The binder in this case covers a mostly helical face of a GYD family protein, where acidic and basic side chains lie among nonpolar ones and short loops form the rim. It is an antibody Fv, made of a VH and a VL domain. None of these antibodies has been made or assayed, so every structure and outcome is a computed prediction.

Target sequence: MPTYAAIATIETGQFQNAQELAAIWGDVRADLEAQDCDLQDAYVLLGERDVLLVFDAPDREAALQASIAAERYGIDMQTMEAMDVEKLGDVVQDL

Starting Fv: VH: QVQLVQSGAEVKKPGSSVKVSCKASGYTFTSAALNWVRQAPGQGLEWMGRVFPKYDYIDYAEKFKKRVTITADKSTSTAYMELSSLRSEDTAVYYCARELARLPALGYWGQGTLVTVSS VL: EIVLTQSPDFQSVTPKEKVTITCSANSAVNLMYWYQQKPDQSPKLWVHGTSNLESGVPSRFSGSGSGTDFTLTINSLEAEDAATYYCHHDQLNSSTFGGGTKVEIK

Structure prediction before any mutation:
Amino acid sequence: MPTYAAIATIETGQFQNAQELAAIWGDVRADLEAQDCDLQDAYVLLGERDVLLVFDAPDREAALQASIAAERYGIDMQTMEAMDVEKLGDVVQDL
Amino acid sequence: QVQLVQSGAEVKKPGSSVKVSCKASGYTFTSAALNWVRQAPGQGLEWMGRVFPKYDYIDYAEKFKKRVTITADKSTSTAYMELSSLRSEDTAVYYCARELARLPALGYWGQGTLVTVSS
Amino acid sequence: EIVLTQSPDFQSVTPKEKVTITCSANSAVNLMYWYQQKPDQSPKLWVHGTSNLESGVPSRFSGSGSGTDFTLTINSLEAEDAATYYCHHDQLNSSTFGGGTKVEIK
Repeated sequence: MPTYAAIATIETGQFQNAQELAAIWGDVRADLEAQDCDLQDAYVLLGERDVLLVFDAPDREAALQASIAAERYGIDMQTMEAMDVEKLGDVVQDL
Repeated sequence: QVQLVQSGAEVKKPGSSVKVSCKASGYTFTSAALNWVRQAPGQGLEWMGRVFPKYDYIDYAEKFKKRVTITADKSTSTAYMELSSLRSEDTAVYYCARELARLPALGYWGQGTLVTVSS
Repeated sequence: EIVLTQSPDFQSVTPKEKVTITCSANSAVNLMYWYQQKPDQSPKLWVHGTSNLESGVPSRFSGSGSGTDFTLTINSLEAEDAATYYCHHDQLNSSTFGGGTKVEIK
């Protein structure tokens, strides 16, 4: 199942309490799981962007649906297909 | 201010189709999903589907997937819901509703379009 | 698929008394939304994010809950609060409303 990396910015300039943010994140996770996506890791970033997600999705349509789900919560995601660097040698061998 | 203005009431025969329009104004049309929700007389609210105009992506309720076509025209900021093979049970008020900017709550509603299906 | 069960279906309540409306989900949900609808009108978003009142909603309303059980409360019923109230949960590919609770002034 392909792996995707998403770099996200939370688009609101307003304060959100931690309980509301946690509930929003729970809904985003539930939407990912409903699309047969598996959230591997989530990281809070220091810098311009706010969150890094790493997740598996069965296809690009499911990954797109995950991005759509997040944007409804004011989370602007840029989603990219990713490959484990340690597996790069396997791809070269099959050329 | 956000406004959603729907097309007028319609009376239809069983087996025909109806297409309801929802003209959006007061916001960037591609910035939020538009939902279609119906309500039969004396009954509750029933979600039919939604369009995400930014992606031209449509999210259909399973119950309606075979009979509903939802579209959006970005040049006119108008969404459409077409329901085919009408039956008397499809008599309802059909609403369009826009999601909030940061939650999928339906913050803005059209005035509703009554569709009456009778022989 | 999430199913929302509202209780009661109907309440007739004396002015100034407390109204409690419950919404139970068949499995845990994170956020609940509430709508008010008066006869011959479109629904109005009333509470978002479980407990956040929409602008213009009187402070006598409150929303609460977590997991499978959510509540909309009117601490002291006013005549203008007579309406039908719906709970709502949204999920991509599936959006669900409760069956509604009609509140009338006794």

Numbering runs sequentially along each chain rather than by an antibody scheme. Binder residues carry the label VH or VL, and unlabelled residues belong to the target. Each round makes its swaps in the best design so far and is judged against it.

Round 1 evaluates VH Y57L + VH E99I + VL L31N, and the predicted call is strongly unfavorable. Beforehand, VH Tyr57 in CDR-H2 hydrogen-bonds to Gln65 and leans on Ile68, VL Leu31 in CDR-L1 covers Ala23, Ile24 and Asp27, and VH Glu99 grazes Arg72. The variant has no reliable pose. Losing a hydroxyl at one site and nonpolar cover at another could both contribute.

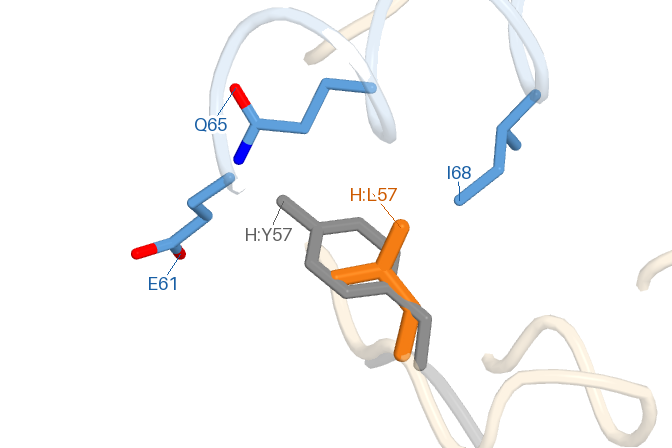
VH Y57L is laid onto the earlier pose near Glu61, Gln65 and Ile68, with the old side chain gray, the new one orange and target residues blue. Only one of the repeated predictions is pictured each time, with dashes for its possible hydrogen bonds; the description keeps to bonds found in a majority of the models.

Round 2 assesses VH R102Q + VH L103I + VL N30S, and the binder is predicted to underperform the starting design. In CDR-H3, VH Arg102 originally rests on Gly74, while VH Leu103 meets Ile24 and Tyr73 and forms a backbone hydrogen bond with Arg72. VL Asn30 hydrogen-bonds to Gly26 and Asp27. The new pose is uncertain, but serine may fall short of those partners, and isoleucine's branch near the backbone may fit poorly.

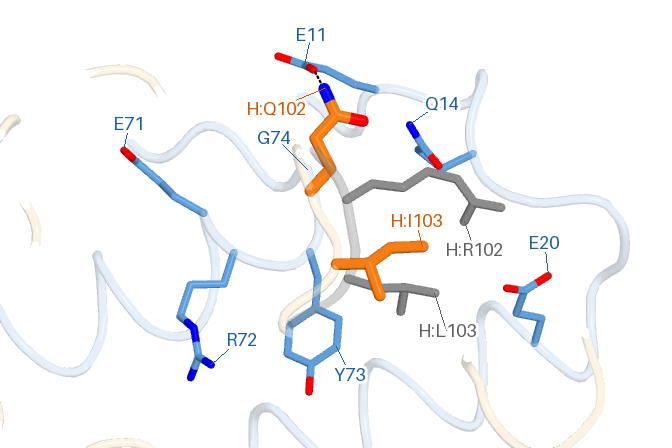
VH R102Q + VH L103I, with Gln14, Glu20, Arg72, Tyr73 and Gly74.

Round 3 tries VH E99D + VH R102Y, and modelled binding rises. VH Tyr102 lies against Gln14 and Phe15, where the arginine met Gly74, and the shorter VH Asp99 makes no lasting contact. Elsewhere, VH Tyr55 settles against Glu71 and VL Asn52 against Gln16. An aromatic ring plausibly suits this rim, though the two swaps share the credit. Both are carried forward.

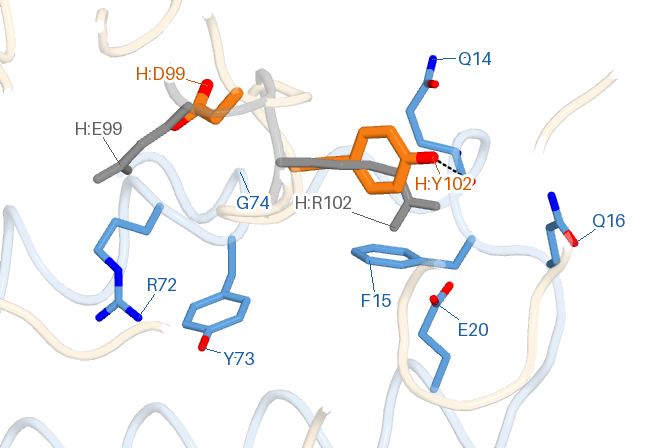
VH E99D + VH R102Y, with Gln14, Phe15, Gln16, Arg72 and Gly74.

For round 4, VH Y102L + VH L103V, the computed verdict is greatly reduced binding. No dependable pose emerges. The swaps remove the ring lying on Gln14 and Phe15 and shorten the side chain reaching Ile24 and Tyr73, so they may leave too little surface to seat CDR-H3.

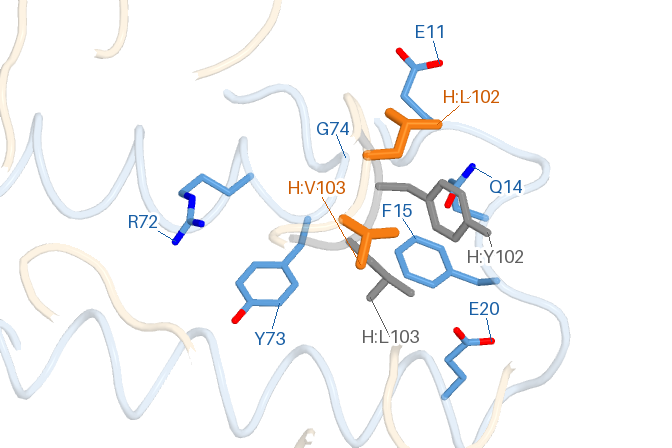
VH Y102L + VH L103V, with Gln14, Phe15, Glu20, Arg72 and Tyr73.

In round 5, the VH Y102D + VH L103F + VL Q91L variant, modelled with the target, is seemingly a stronger binder. VH Phe103 keeps the leucine's contacts and adds Glu20. In CDR-L3, VL Leu91 lies along Asp27, Ala30 and Asp31, where glutamine only brushed Asp31 and Arg72. VH Asp102 moves to Thr12, so a ring is evidently optional there. VL Leu31 also gains Tyr73 and VL Leu92 gains Ile68, although VL Asn30 loses its bond to Gly26. Broader nonpolar packing is a likely explanation, and all three swaps are kept.

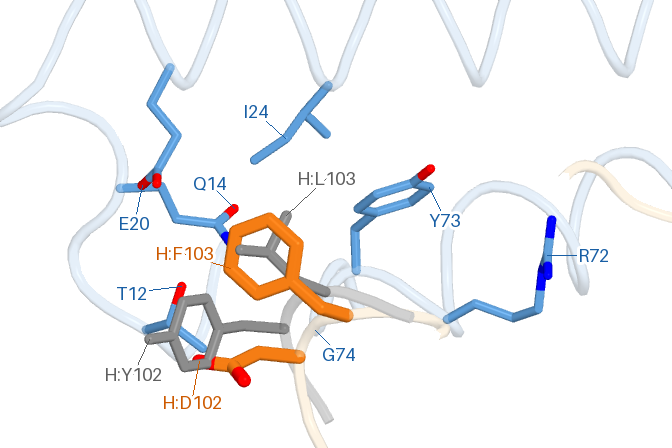
VH Y102D + VH L103F, with Thr12, Gln14, Glu20, Ile24 and Tyr73.

For the round 6 variant, VH F103P + VH P104L + VL L91M, predicted affinity falls steeply. Its pose is unresolved. Proline cannot replace the ring of VH Phe103, and it has no backbone NH to offer near Arg72. Removing VH Pro104, which sits on Arg72 and Tyr73, may further loosen the loop, while methionine changes the fit along Asp27 to Asp31.

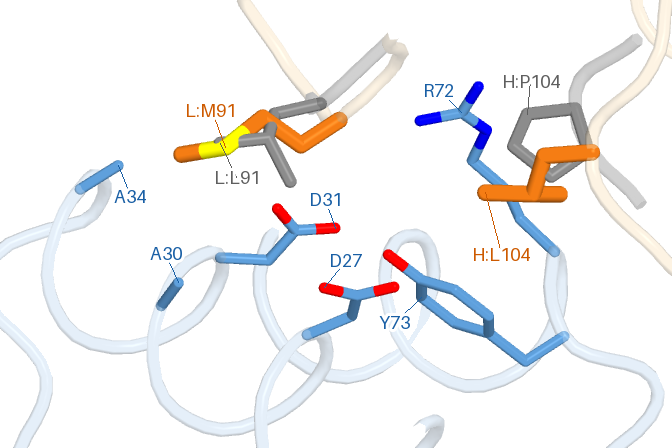
VH P104L + VL L91M, with Asp27, Ala30, Asp31, Arg72 and Tyr73.

Round 7 evaluates VH P104G + VL D90S, and the computed call is heavily unfavorable. Both original residues engage Arg72, VH Pro104 by packing and VL Asp90 through a salt bridge. Glycine trades a rigid ring for flexibility and serine removes the charge, which may be why no convincing pose is found.

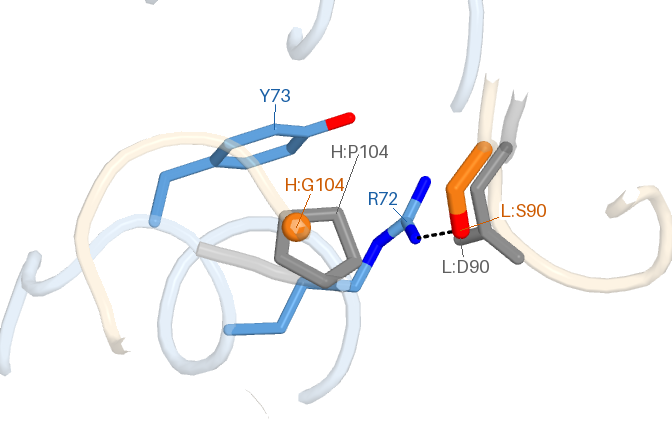
VH P104G + VL D90S, with Arg72 and Tyr73.

Round 8 assesses VL Y33F + VL L91N, and the binder is expected to underperform the best design so far. VL Asn91 hydrogen-bonds to Asp31 but gives up the leucine's packing on Asp27 and Ala30. VL Phe33 loses the tyrosine's faint contact with Tyr73, while VL Asn30 regains its bond to Gly26. Exposed hydrogen bonds compete with water and may not repay the lost packing.

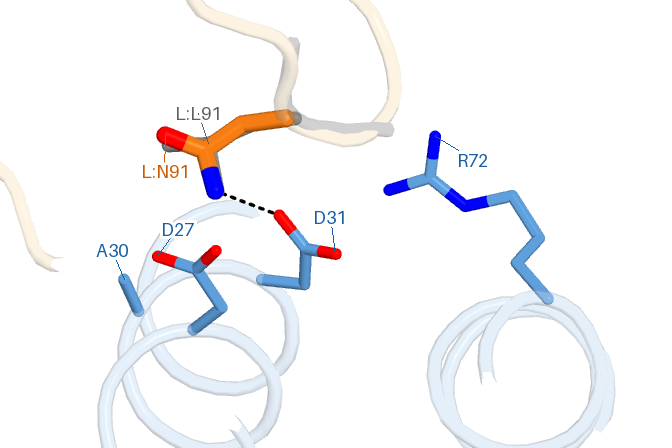
VL L91N, with Asp27, Ala30, Asp31 and Arg72.

Round 9 tries VH Y55R + VL L91R, and modelled binding holds steady. VH Arg55 covers Leu64 and Ile68 as the tyrosine did, and turns its hydrogen bond with Glu71 into a salt bridge. VL Arg91 touches only Ala30, pairing with neither nearby aspartate. A gain and a loss may cancel, and the swaps are not kept.

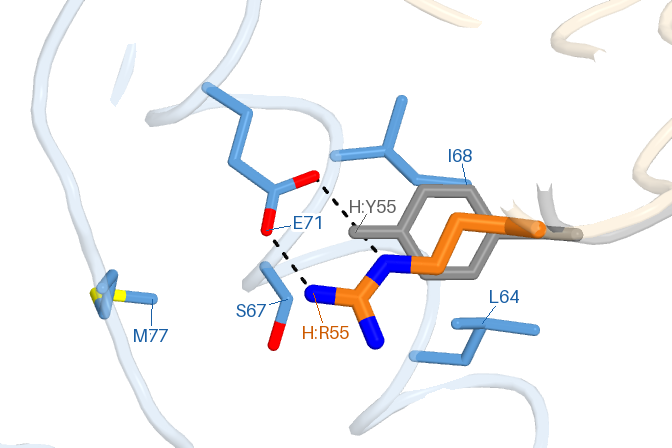
VH Y55R, with Leu64, Ile68 and Glu71.

For round 10, VH F103Y + VH P104Y + VL Y33V, the predicted verdict is sharply reduced binding. All three original side chains lie at Tyr73, although VL Tyr33 only skims it. An added hydroxyl and a bulky replacement for proline could crowd this spot, but the pose is too uncertain to confirm a clash.

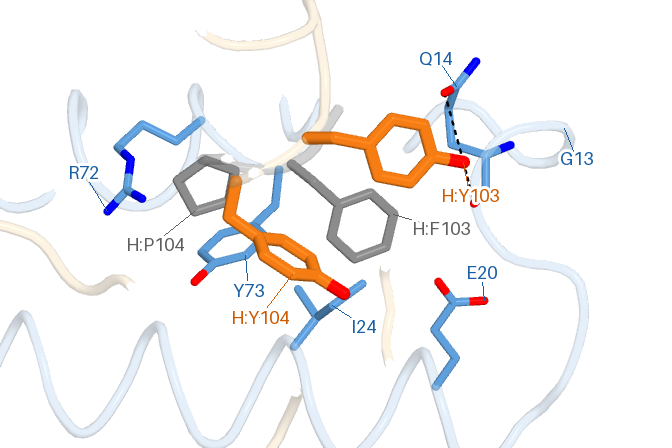
VH F103Y + VH P104Y, with Glu20, Ile24, Arg72 and Tyr73.

In round 11, the modelled VH Y55H + VL L91M variant seems no different as a binder. VH His55 reproduces the tyrosine's packing on Leu64 and Ile68 and its hydrogen bond to Glu71. VL Met91 holds Ala30 and Asp31 but lets go of Asp27. Neither swap is adopted here, though methionine's apparent harmlessness points to the CDR-H3 swaps as the trouble in round 6.

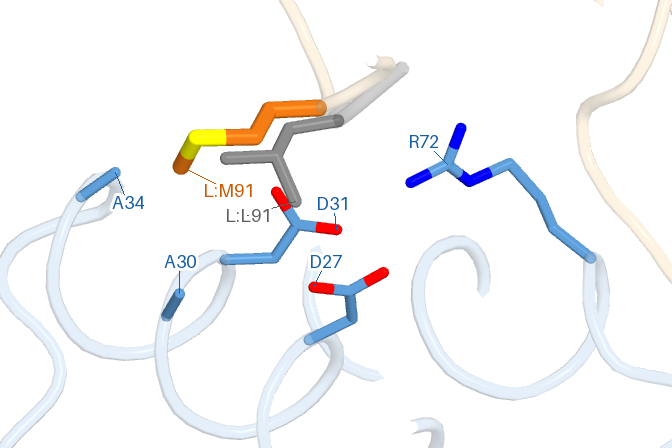
VL L91M, with Asp27, Ala30, Asp31 and Arg72.

For the round 12 variant, VL N52F + VL L92G, computed affinity stays level. In CDR-L2, VL Phe52 exchanges a hydrogen bond to Glu20 for packing on Gln19, Glu20 and Ala23. VL Gly92 keeps the backbone bond to Asp31 but loses the leucine's packing there and on Gln65, Ile68 and Arg72. VH Asp99 gains a salt bridge to Arg72, while VH Phe103 slips off Tyr73 and VL Leu31 off Ile24. These shifts seem to balance, and neither swap is retained.

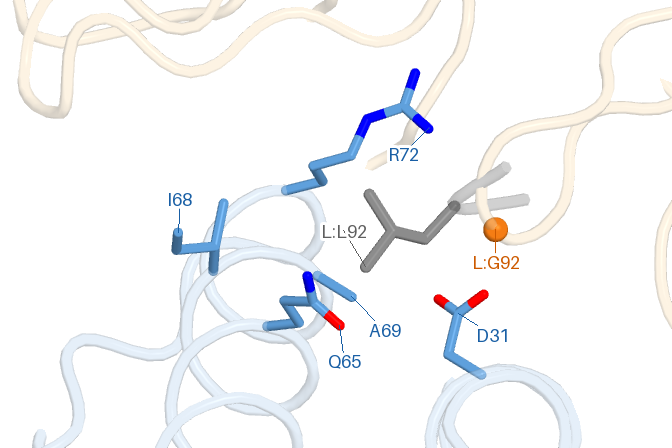
VL L92G, with Asp31, Gln65, Ile68 and Arg72.

Round 13 evaluates VH D102E + VL L31G, and the predicted call is strongly unfavorable. The longer VH Glu102 shifts from Thr12 to Gln14. VL Gly31 scarcely reaches Asp27, abandoning the leucine's hold on Ala23, Ile24 and Tyr73. VH Phe103 also loses Tyr73, and VL Asn52 its bond to Glu20. New polar links to Arg72, Gly26 and Gln35 apparently cannot compensate for uncovering the nonpolar patch.

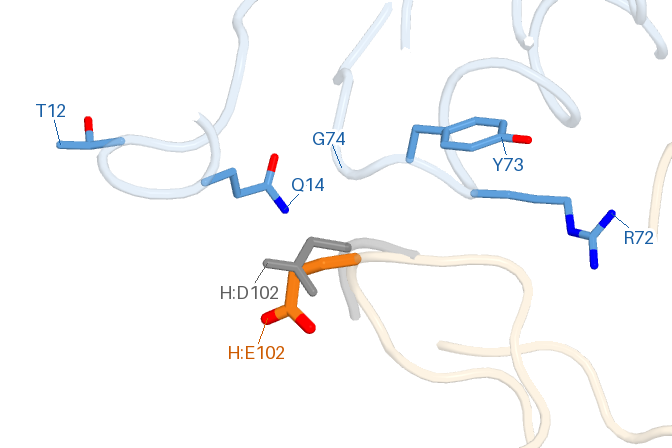
VH D102E, with Thr12, Gln14 and Gly74.

Round 14 assesses VL L31Y + VL L91K, and the binder is predicted to fall far below the best design so far. It yields no trustworthy pose. Tyrosine may be too large for the space between Ala23, Ile24 and Tyr73, and lysine may disturb the packing along Asp27 to Asp31. Since arginine at VL 91 is tolerated in round 9, suspicion leans toward the tyrosine.

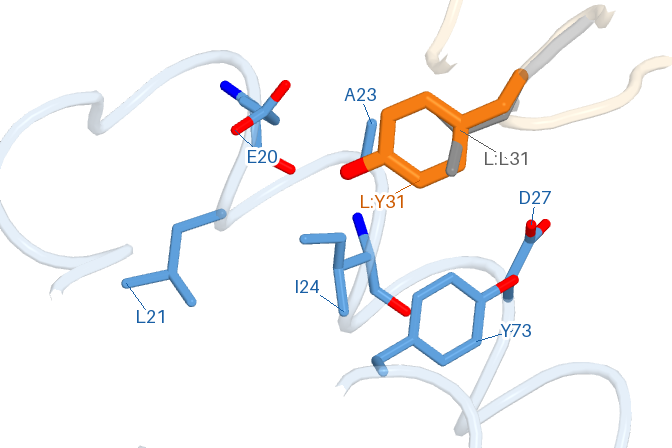
VL L31Y is laid onto the earlier pose near Ala23, Ile24, Asp27 and Tyr73.

Round 15 tries VH F52Y + VH Y55H, and modelled binding rises. VH Tyr52 stays on Ile68 and Arg72, and VH His55 preserves the contacts with Leu64, Ile68 and Glu71. VL Asp90 adds a hydrogen bond involving backbone to its salt bridge with Arg72, while VL Leu91 loses Ala30. The swapped residues' own contacts do not explain the gain, and round 11 only hints that the histidine is not its sole source. Both swaps go forward.

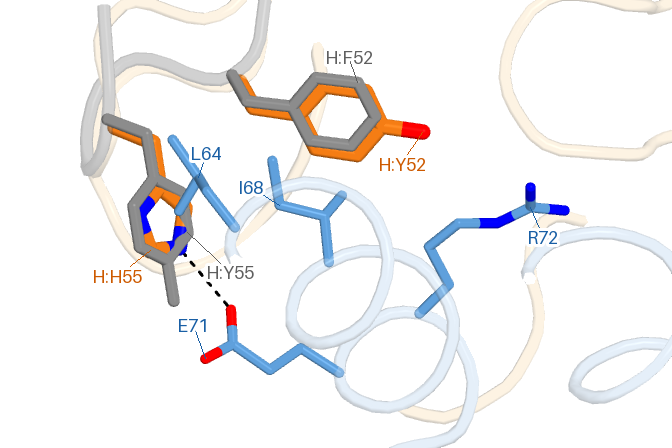
VH F52Y + VH Y55H, with Leu64, Ile68, Glu71 and Arg72.

For round 16, VH S31N + VL N93H, the computed verdict is essentially unchanged binding. VH 31, in CDR-H1, has no stable target contact with either side chain. VL His93 hydrogen-bonds to Gln35 and Gln65, which the asparagine only grazed, but VL Leu92 comes off Arg72. That loss may offset the new bonds, and the swaps are left behind.

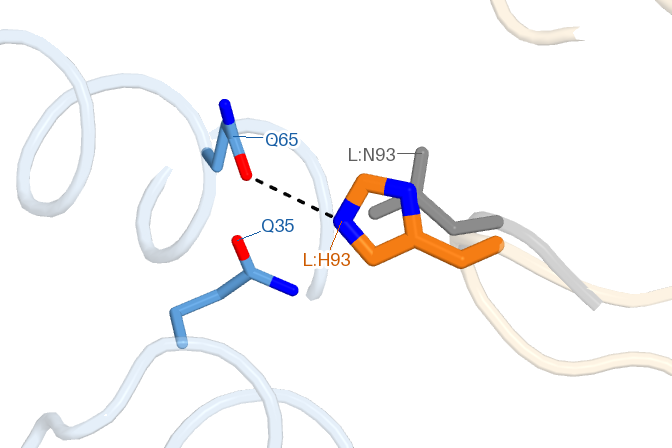
VL N93H, with Gln35 and Gln65.

In round 17, the modelled VH A101S + VL N93H variant appears no different as a binder. VH Ser101 forms a backbone hydrogen bond with Gly74, where alanine made only glancing contact. VL His93 makes the same bonds as before, and VL Leu92 again leaves Arg72. Extra hydrogen bonds at the edge seem to buy little, so neither swap is kept.

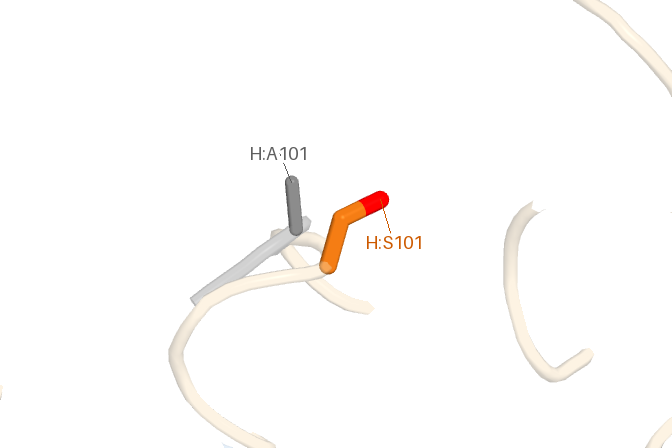
VH A101S, with no target residue near enough to be drawn.

For the round 18 variant, VH Y52W + VH D99E + VL D90S, predicted affinity falls. VH Trp52 adds Glu71 to its packing, and VH Glu99 forms a salt bridge with Arg72. VL Ser90, however, offers Arg72 only a hydrogen bond in place of the aspartate's charge pairing, and VL Leu92 loses its contact with that arginine. A salt bridge from VH may be a poor substitute for the one from VL, although the bulkier tryptophan could also be responsible.

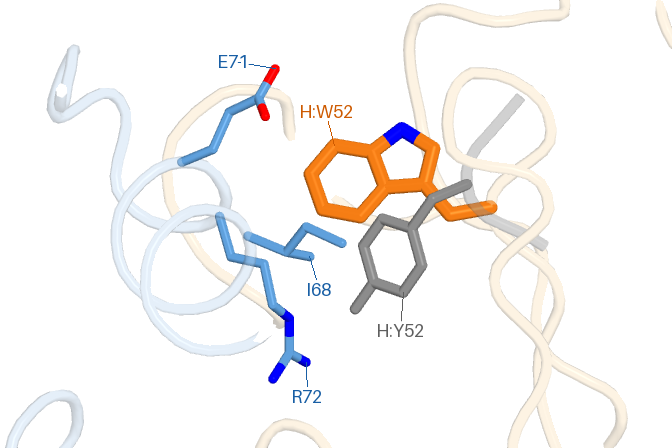
VH Y52W, with Ile68, Glu71 and Arg72.

The best design overall is that of round 15, which differs from the start by VH F52Y + VH Y55H + VH E99D + VH R102D + VH L103F + VL Q91L. It is predicted to bind far better than the starting Fv, with moderate confidence in the modelled interface.

Final Fv: VH: QVQLVQSGAEVKKPGSSVKVSCKASGYTFTSAALNWVRQAPGQGLEWMGRVYPKHDYIDYAEKFKKRVTITADKSTSTAYMELSSLRSEDTAVYYCARDLADFPALGYWGQGTLVTVSS VL: EIVLTQSPDFQSVTPKEKVTITCSANSAVNLMYWYQQKPDQSPKLWVHGTSNLESGVPSRFSGSGSGTDFTLTINSLEAEDAATYYCHHDLLNSSTFGGGTKVEIK

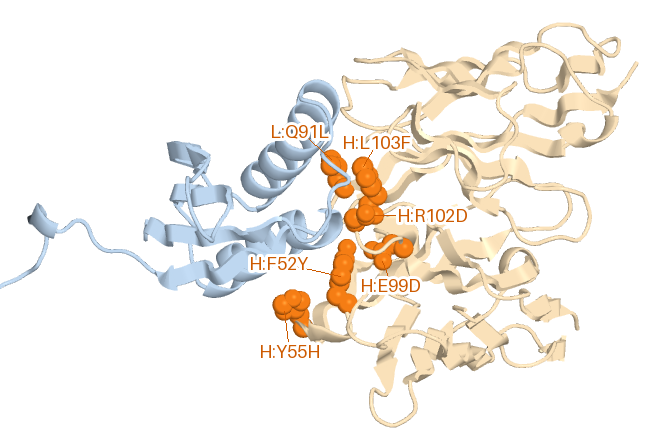
The whole final complex, with the target pale blue, the binder pale orange and side chains that differ from the start as orange spheres.

The predictions favor a binder that surrounds Arg72 and covers the nonpolar patch of Ala23, Ile24 and Tyr73. That means phenylalanine at VH 103 with its backbone bond to Arg72, proline at VH 104, leucine at VL 31 and aspartate at VL 90. Along the helix bearing Leu64, Ile68 and Glu71, they favor tyrosines at VH 52 and VH 57, the salt bridge from VH Lys54 to Glu71, and a side chain at VH 55 that both packs and donates a hydrogen bond. Near Asp27 and Asp31, VL Asn30 supplies a hydrogen bond, and leucine or methionine suits VL 91. The rim looks more forgiving, with tyrosine or aspartate accepted at VH 102 and little gained from extra hydrogen bonds at VL 93.

Because the swaps come in groups, the cautions are inferences. The predictions disfavor replacing VH Pro104, putting proline or a β-branched residue at VH 103, making VL 31 much smaller, larger or more polar, and removing the charge at VL 90.